# Fitting a minibinder to a transthyretin-like domain

Leucine, isoleucine, proline and tryptophan share this site with histidine, arginine, aspartate and serine, spread over strands and loops. A binder has to cover the oily groups while offering the polar ones either a partner or access to water.

The target is a transthyretin/hydroxyisourate hydrolase domain-containing protein from Pseudomonadota, and the binder is a 73-residue miniprotein. All structures and binding outcomes here are computed, and none is measured.

Target sequence: MATVSSHILNAVDGTHAAGVAVRLINLGTGETLFDTMTDAGGRLKEVVSRIDRDAEYELTFDVGAYWVARGIAPRMREIVLRFGMPDDDGTYHSPIIASPNGYSVWTSE

Starting binder: GSIEVRAERDGDDLDIWVTFSRLQSPNARFVVFVFKGDEPDGVSRLERIGNSNTYRATVEFEGDKFTIQVLVK

Predicted starting complex, target first:
């Protein structure tokens, strides 16, 4: 089982971005592994099973809906990360500092 | 102009002070990020202390090593 996680920090008001919709899709099969939201601390942590080590996965953050709910019209509606999970017991953490028209993403071990 | 950044640990919190070389607009907003290694982990809005050129935030942070970035808009 692998762990997919993130932490979204709002660069506009200095808060943790709660309620950002996040989904993970196996691009080879089209299967949605999860479709959820960041918690009150702006965090996502999902344990997923049946990892295909040869598949490409797509992690999508709906930051557009998040900004619109806060009265901001961003140019960028989604942040999309595509990656493999060659270690089916691995941890795949991708924290984000998000602004309406820009973002920085990190990947860690 | 210049910025002085000071941080002190208080249990599971990190208290951060940012002093500007001159007074900033009352409408100015500043955000501080605390990094654990190379990754962001903490964030807070800086709040002006009275009418001074010093701003303060308290950020929950449990790591031993950290760096601080101040976002100035």
């Amino acid at each position: 089982m692998a762990t997919v996680s993130s932490h979204i920090l709002n660069a506009v008001d200095g808060t943790h971005a709660a309620g950002v919709a996040v989904r993970l899709i196996n691009l080879g099969t089209g299967e949605t592994l999860f479709d959820t939201m960041t918690d009150a601390g702006g965090r996502l942590k999902e344990v997923v099973s049946r990892i295909d080590r040869d598949a490409e996965y797509e992690l999508t953050f709906d930051v557009g809906a998040y900004w619109v709910a806060r009265g901001i019209a961003p140019r960028m509606r989604e942040i999309v990360l595509r990656f493999g999970m060659p270690d089916d017991d691995g941890t795949y953490h991708s924290p984000i500092i998000a602004s309406p028209n820009g973002y920085s993403v990190w990947t860690s071990e | 102009g210049s910025i002085e950044v000071r941080a002190e640990r208080d249990g599971d919190d990190l208290d951060i002070w940012v002093t500007f070389s001159r007074l900033q607009s009352p409408n100015a907003r500043f955000v501080v990020f605390v990094f654990k290694g190379d990754e962001p982990d903490g964030v807070s809005r800086l709040e002006r202390i009275g009418n001074s050129n010093t701003y303060r935030a308290t950020v929950e942070f449990e790591g031993d090593k950290f760096t601080i970035q101040v976002l100035v808009k």

Each trial applies swaps to the running best, initially the starting binder. Swaps and strand numbers always refer to the binder.

## Trial 1: F33S, E39V, D41A

Binder Phe33, on strand 3, rests against target Leu9, Ala11 and Ile97. On strand 4, Glu39 lies against target Pro95 and hydrogen-bonds to Ser108, while Asp41 forms a salt bridge with target Arg43. With these three swaps, the binder is predicted to bind far worse.

No reliable complex emerges. An aromatic contact and polar pairings are removed together, so their costs cannot be separated.

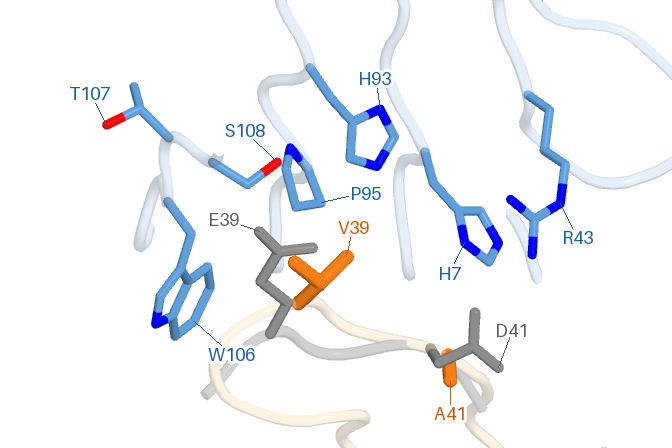
E39V and D41A laid onto the earlier pose near target Arg43, Pro95 and Ser108, with old side chains gray, new ones orange and target residues blue. Throughout, dashed lines are the polar contacts of just the one model drawn; some don't hold up in repeat predictions, and the text doesn't count them.

## Trial 2: D41E

Binder Asp41, the partner of target Arg43, gains a methylene and keeps its charge. The predicted verdict for binding is essentially no change.

Glu41 loses the salt bridge and only grazes target His7 and His16. The ion pair may be worth little, as is common where water competes for both charges.

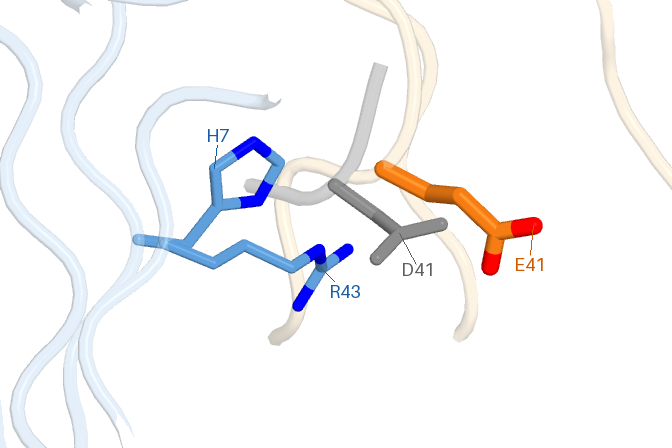
D41E with target His7 and Arg43.

## Trial 3: F33A

The ring of binder Phe33, which covers target Leu9, Ala11 and Ile97, is cut back to a methyl group. Under this variant, the modelled interaction is strongly disfavoured.

The binder has no dependable placement, and this time a single swap is responsible. Alanine is nonpolar but probably too small to span the patch. A missing ring could also account for Trial 1.

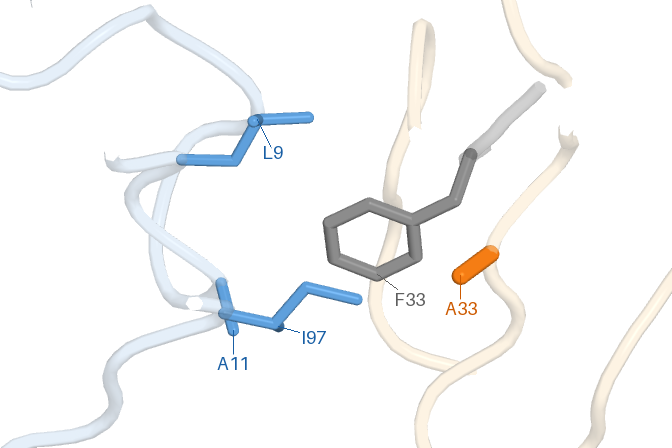
F33A with target Leu9, Ala11 and Ile97.

## Trial 4: V43G, R45S

On strand 4, binder Val43 sits against target Leu9, Gly14, Thr15 and His16, while Arg45 brushes target Asp13 and Gly14. Following these swaps, predicted binding is greatly reduced.

The docking becomes uncertain. V43G is the likelier cause, since glycine removes the packing side chain and tends to loosen a strand, but it is not tested alone.

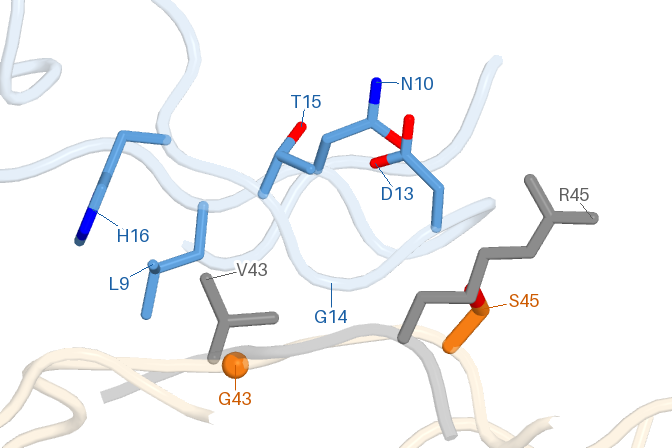
V43G and R45S with target Leu9 and Asp13 through His16.

## Trial 5: S44G, K73N

Binder Ser44, on strand 4, skims target Gly14, and Lys73, at the end of strand 6, has no lasting target contact. These swaps make the binder superior to the running best in predicted binding, and both are carried forward.

Gly44 still skims target Gly14, and Asn73 now lightly touches target Ala11. A short neutral amide may suit that loop better than lysine, but such faint contacts do not explain the gain or say which swap provides it.

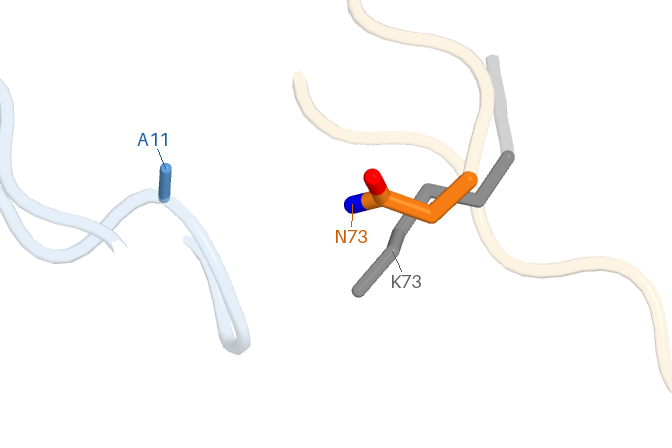
K73N with target Ala11.

## Trial 6: P40S, D41W, R45Q

Binder Pro40, on strand 4, nestles among target Leu9, Pro95, Ile97 and Trp106. Asp41 pairs with target Arg43, and Arg45 brushes target Asp13 and Gly14. If all three are swapped, the binder is expected to bind much worse.

No trustworthy arrangement is found. Serine puts a hydroxyl where a rigid ring fitted oily surroundings, and tryptophan may crowd its neighbours. Either could contribute, as could Gln45.

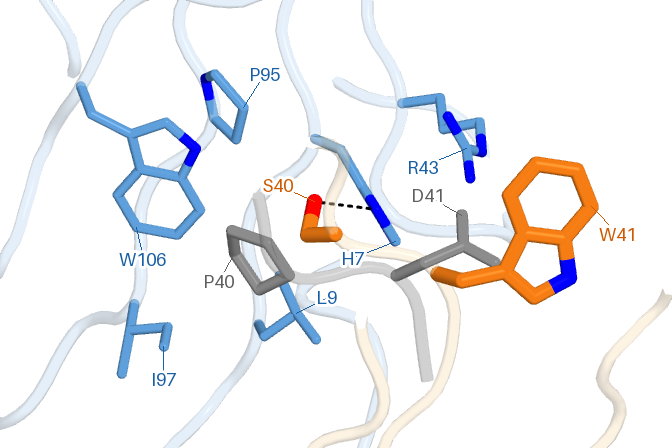
P40S and D41W with target Leu9, Arg43, Pro95, Ile97 and Trp106.

## Trial 7: G37D, D38G, D41E

In the loop before strand 4, binder Gly37 makes no steady contact and Asp38 has a backbone hydrogen bond with target Trp106. Asp41 pairs with target Arg43. The computed verdict for these swaps is no real change in binding.

Asp37 stays clear of the target, Gly38 retains the hydrogen bond, and Glu41 here keeps the salt bridge. Glutamate thus gives a similar result with or without that bridge, again suggesting a modest role for it.

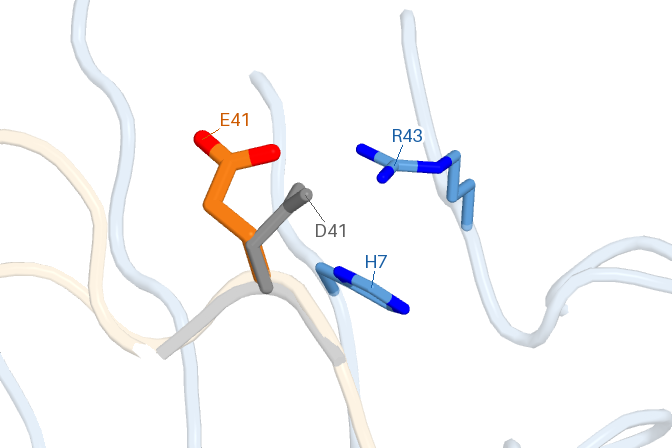
D41E with target His7 and Arg43.

## Trial 8: P40L, V43Y

Binder Pro40 contacts target Leu9, Pro95, Ile97 and Trp106, and Val43 contacts target Leu9 and Gly14 through His16. With both enlarged, interaction is predicted to be heavily disfavoured.

The complex cannot be modelled with confidence. Both replacements offer ample hydrophobic surface, so shape is the likelier problem, through crowding at either position or loss of proline's backbone constraint.

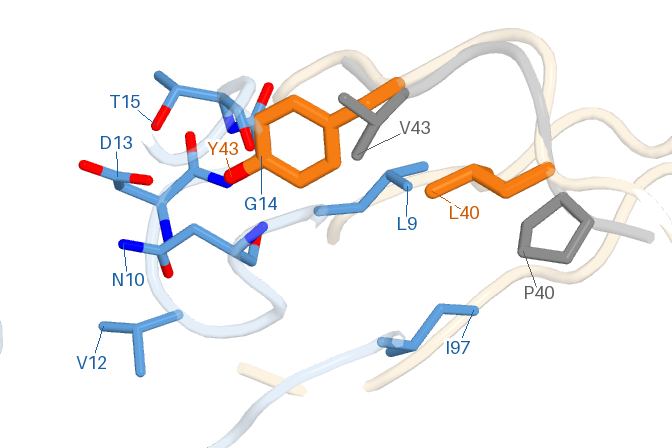
V43Y and P40L laid onto the earlier pose, with target Leu9, Gly14, Thr15 and Ile97.

## Trial 9: D13N, N27D, V43I

Binder Asp13, on strand 2, and Asn27, in a loop, have no regular target partners. Val43 lies against target Leu9 and Gly14 through His16. Following the three swaps, computed binding is reduced.

Ile43 keeps valine's partners, and the other two positions remain out of contact. The extra carbon may strain a snug fit, although the contacts show no cause and the charge changes could matter too.

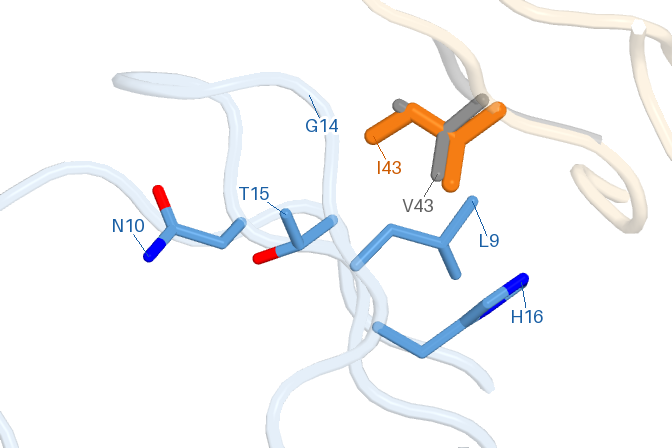
V43I with target Leu9, Gly14, Thr15 and His16.

## Trial 10: D38G

Binder Asp38, with its backbone hydrogen bond to target Trp106, loses its side chain. In predicted binding, the variant is on par with the running best.

Gly38 makes the same bond. As in Trial 7, the carboxylate appears dispensable, presumably because the main chain does the work.

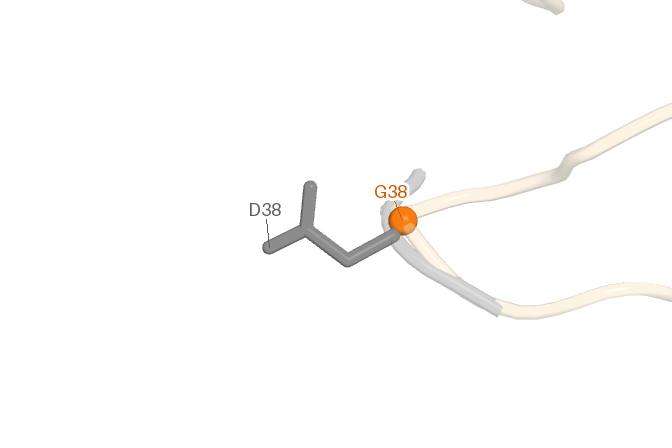
D38G, with no target residue close enough to be drawn.

## Trial 11: G42A, L71R

Binder Gly42, on strand 4, just reaches target Leu9, and Leu71, on strand 6, leans on target Ala11. If these swaps are made, the binder is predicted to bind far worse.

Ala42 grazes target Leu9 and His16, while Arg71 only skims target Ala11 and Ile97. Binder Pro40 loses its packing on target Leu9, although Asn73 gains packing and a backbone hydrogen bond with target Val12. The new methyl may nudge strand 4 away, or arginine's charge may sit poorly beside nonpolar groups.

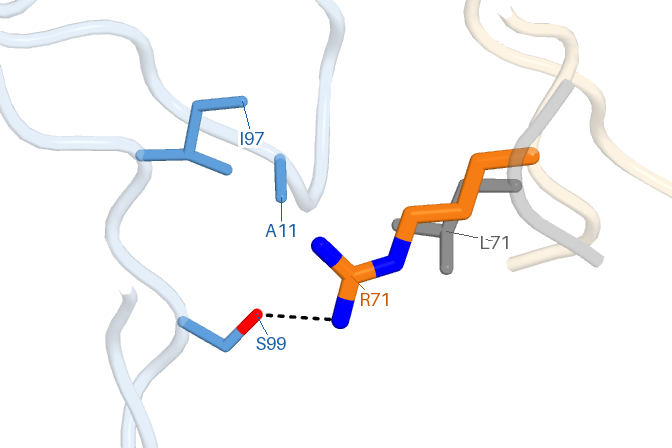
L71R with target Ala11, Ile97 and Ser99.

## Trial 12: P40S, G44E, R45Y

Binder Pro40 fits among target Leu9, Pro95, Ile97 and Trp106. Gly44 and Arg45 lightly touch target Gly14, and Arg45 also reaches target Asp13. The expected verdict for these swaps is severe impairment of binding.

No convincing complex forms in the model. P40S is shared with Trial 6, which casts suspicion on the loss of proline without clearing the other swaps.

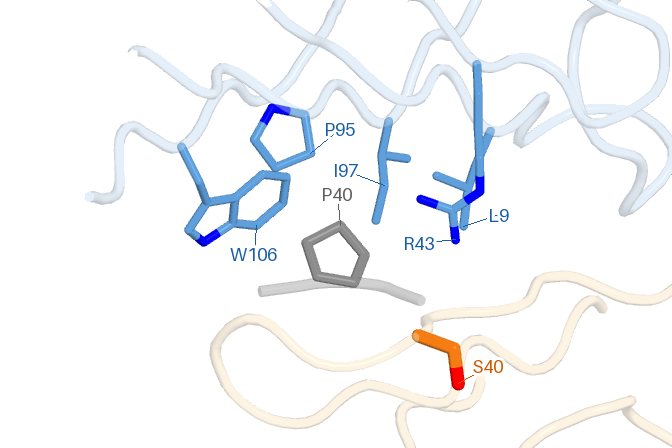
P40S laid onto the earlier pose, with target Leu9, Pro95, Ile97 and Trp106.

## Trial 13: G1S

Binder Gly1, at the amino terminus, has no persistent contact with the target. Under this variant, modelled interaction is essentially unaffected.

Ser1 finds no partner either, as one would expect of a small change outside the interface.

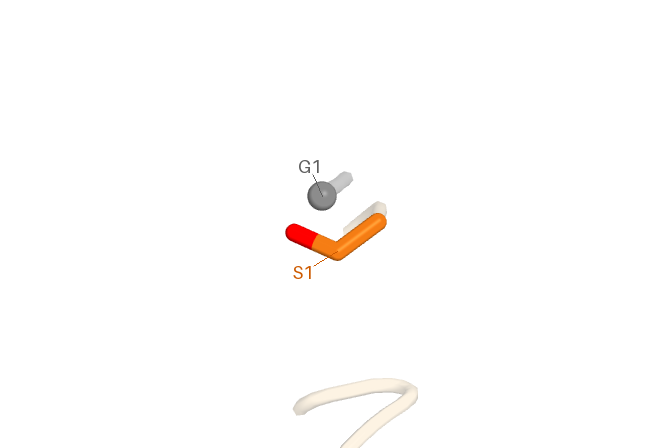
G1S, with no target residue near enough to be shown.

## Trial 14: V43I, V72K

Binder Val43 rests on target Leu9 and Gly14 through His16, while Val72, on strand 6, makes no steady contact. Following these swaps, predicted binding is weakened.

Ile43 retains those contacts and Lys72 gains none. Binder Leu71 loses its packing on target Ala11, while Asn73 hydrogen-bonds to the backbone of target Val12. V43I has now accompanied two declines with different companions, which suggests, without isolating it, that valine fits better.

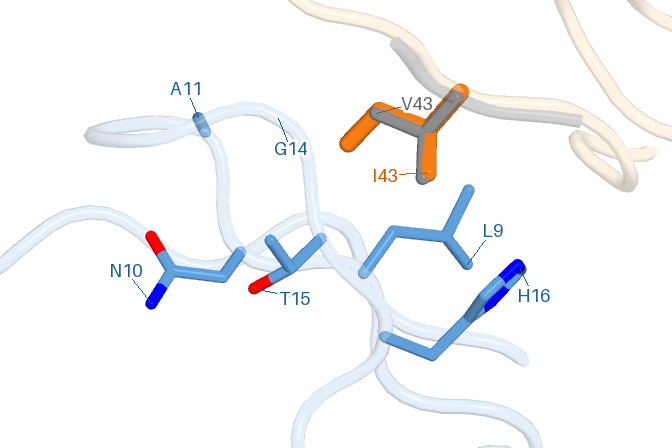
V43I with target Leu9, Ala11, Gly14, Thr15 and His16.

## Trial 15: G37D, G42A, L71R

Binder Gly37 stands clear of the target, Gly42 grazes target Leu9, and Leu71 packs against target Ala11. These swaps leave the binder far inferior to the running best in computed binding.

Its position on the target is unresolved. G42A and L71R already fare badly without G37D in Trial 11, so that pair is the probable cause, though their shares remain unknown.

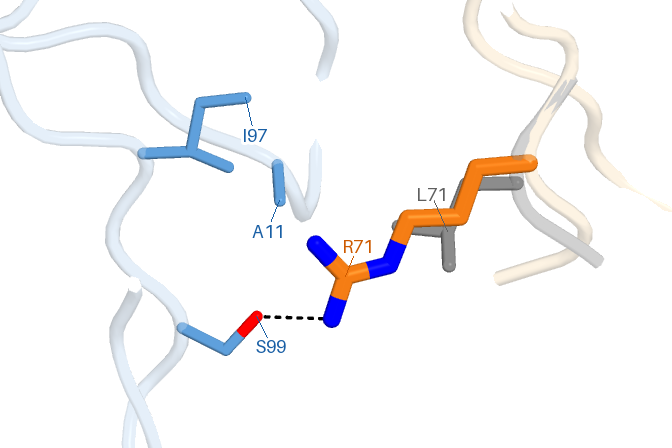
L71R with target Ala11, Ile97 and Ser99.

## Trial 16: V31E, E39R, P40A

Binder Val31, on strand 3, covers target Gly14. Glu39 meets target Pro95 and Ser108, and Pro40 contacts target Leu9, Pro95, Ile97 and Trp106. With these swaps, the binder is expected to bind much worse.

No binding mode stands out. A new charge at 31, a reversed charge at 39 and a missing ring at 40 are all plausible causes.

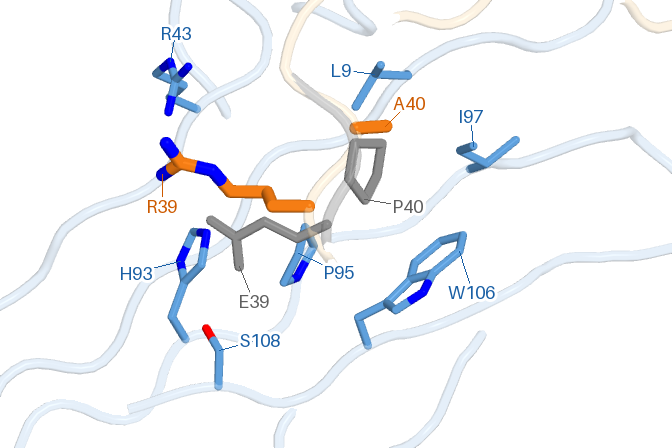
P40A and E39R laid onto the earlier pose, with target Leu9, Pro95, Ile97, Trp106 and Ser108.

## Trial 17: G37D, R45A, V72G

Binder Gly37 and Val72 have no stable target contacts, and Arg45 brushes target Asp13 and Gly14. The predicted verdict for binding is improvement, and all three swaps join the running best.

Ala45 keeps the same light contacts, while Asp37 and Gly72 make no steady ones, so the contacts leave the gain unexplained. The result does suggest that Arg45 is not needed, despite the nearby target aspartate.

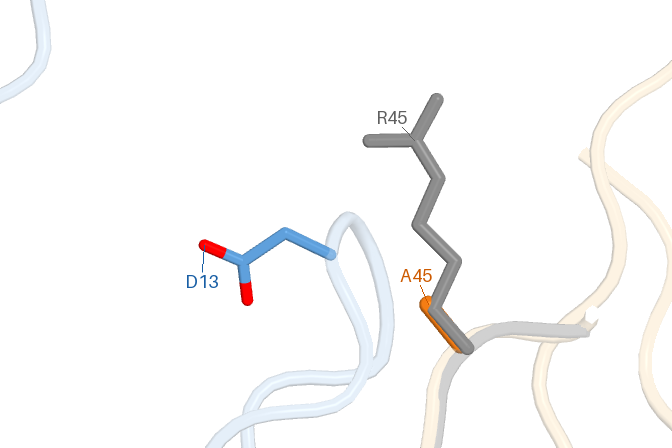
R45A with target Asp13.

## Trial 18: E39L

Binder Glu39 lies against target Pro95 and hydrogen-bonds to target Ser108. Under the leucine variant, interaction is predicted to be favoured, and the swap is kept.

Leu39 gives up the hydrogen bond but packs against target Pro95, Trp106 and Ser108. Covering the proline and tryptophan rings with hydrocarbon probably gains more than the bond provided, and avoids stripping water from a carboxylate. Valine and arginine appeared here only alongside other swaps, so their own effects are unknown.

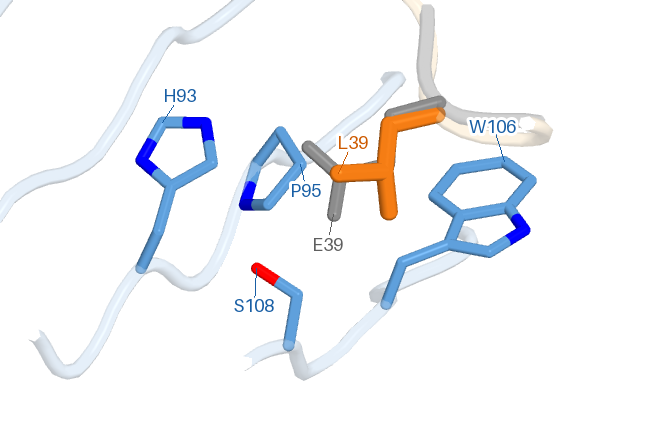
E39L with target His93, Pro95, Trp106 and Ser108.

## What this target wants from a binder

The best design overall comes from Trial 18 and carries G37D, E39L, S44G, R45A, V72G and K73N. It is predicted to bind far better than the starting binder, with a confidently modelled interface.

Final binder: GSIEVRAERDGDDLDIWVTFSRLQSPNARFVVFVFKDDLPDGVGALERIGNSNTYRATVEFEGDKFTIQVLGN

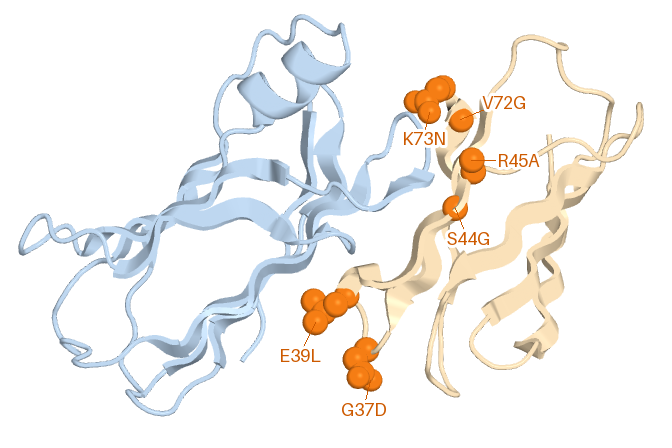
The final complex, with the target pale blue, the binder pale orange and side chains that differ from the start as orange spheres.

The predictions favour a closely fitted nonpolar face over target Leu9, Ala11, Pro95, Ile97 and Trp106. The clearest evidence, from single swaps, supports a large hydrophobic side chain such as phenylalanine at binder position 33 and leucine over glutamate at 39. Combined swaps support keeping the compact ring of Pro40, the small branched Val43, and the pair Gly42 and Leu71. Binder Phe35, never varied, covers target Ile97 and Trp106, while Val31 covers target Gly14.

The polar rim appears more tolerant. Binder position 41 accepts either acid near target Arg43, position 38 needs no side chain, and Asn73 ends up hydrogen-bonded to the backbone of target Ala11. Small residues at binder positions 44 and 45 accompany predicted gains, though neither is tested alone.

The predictions argue against shrinking binder Phe33 and, less directly, against replacing Pro40, changing the size of Val43, or adding a side chain at 42 together with a charge at 71.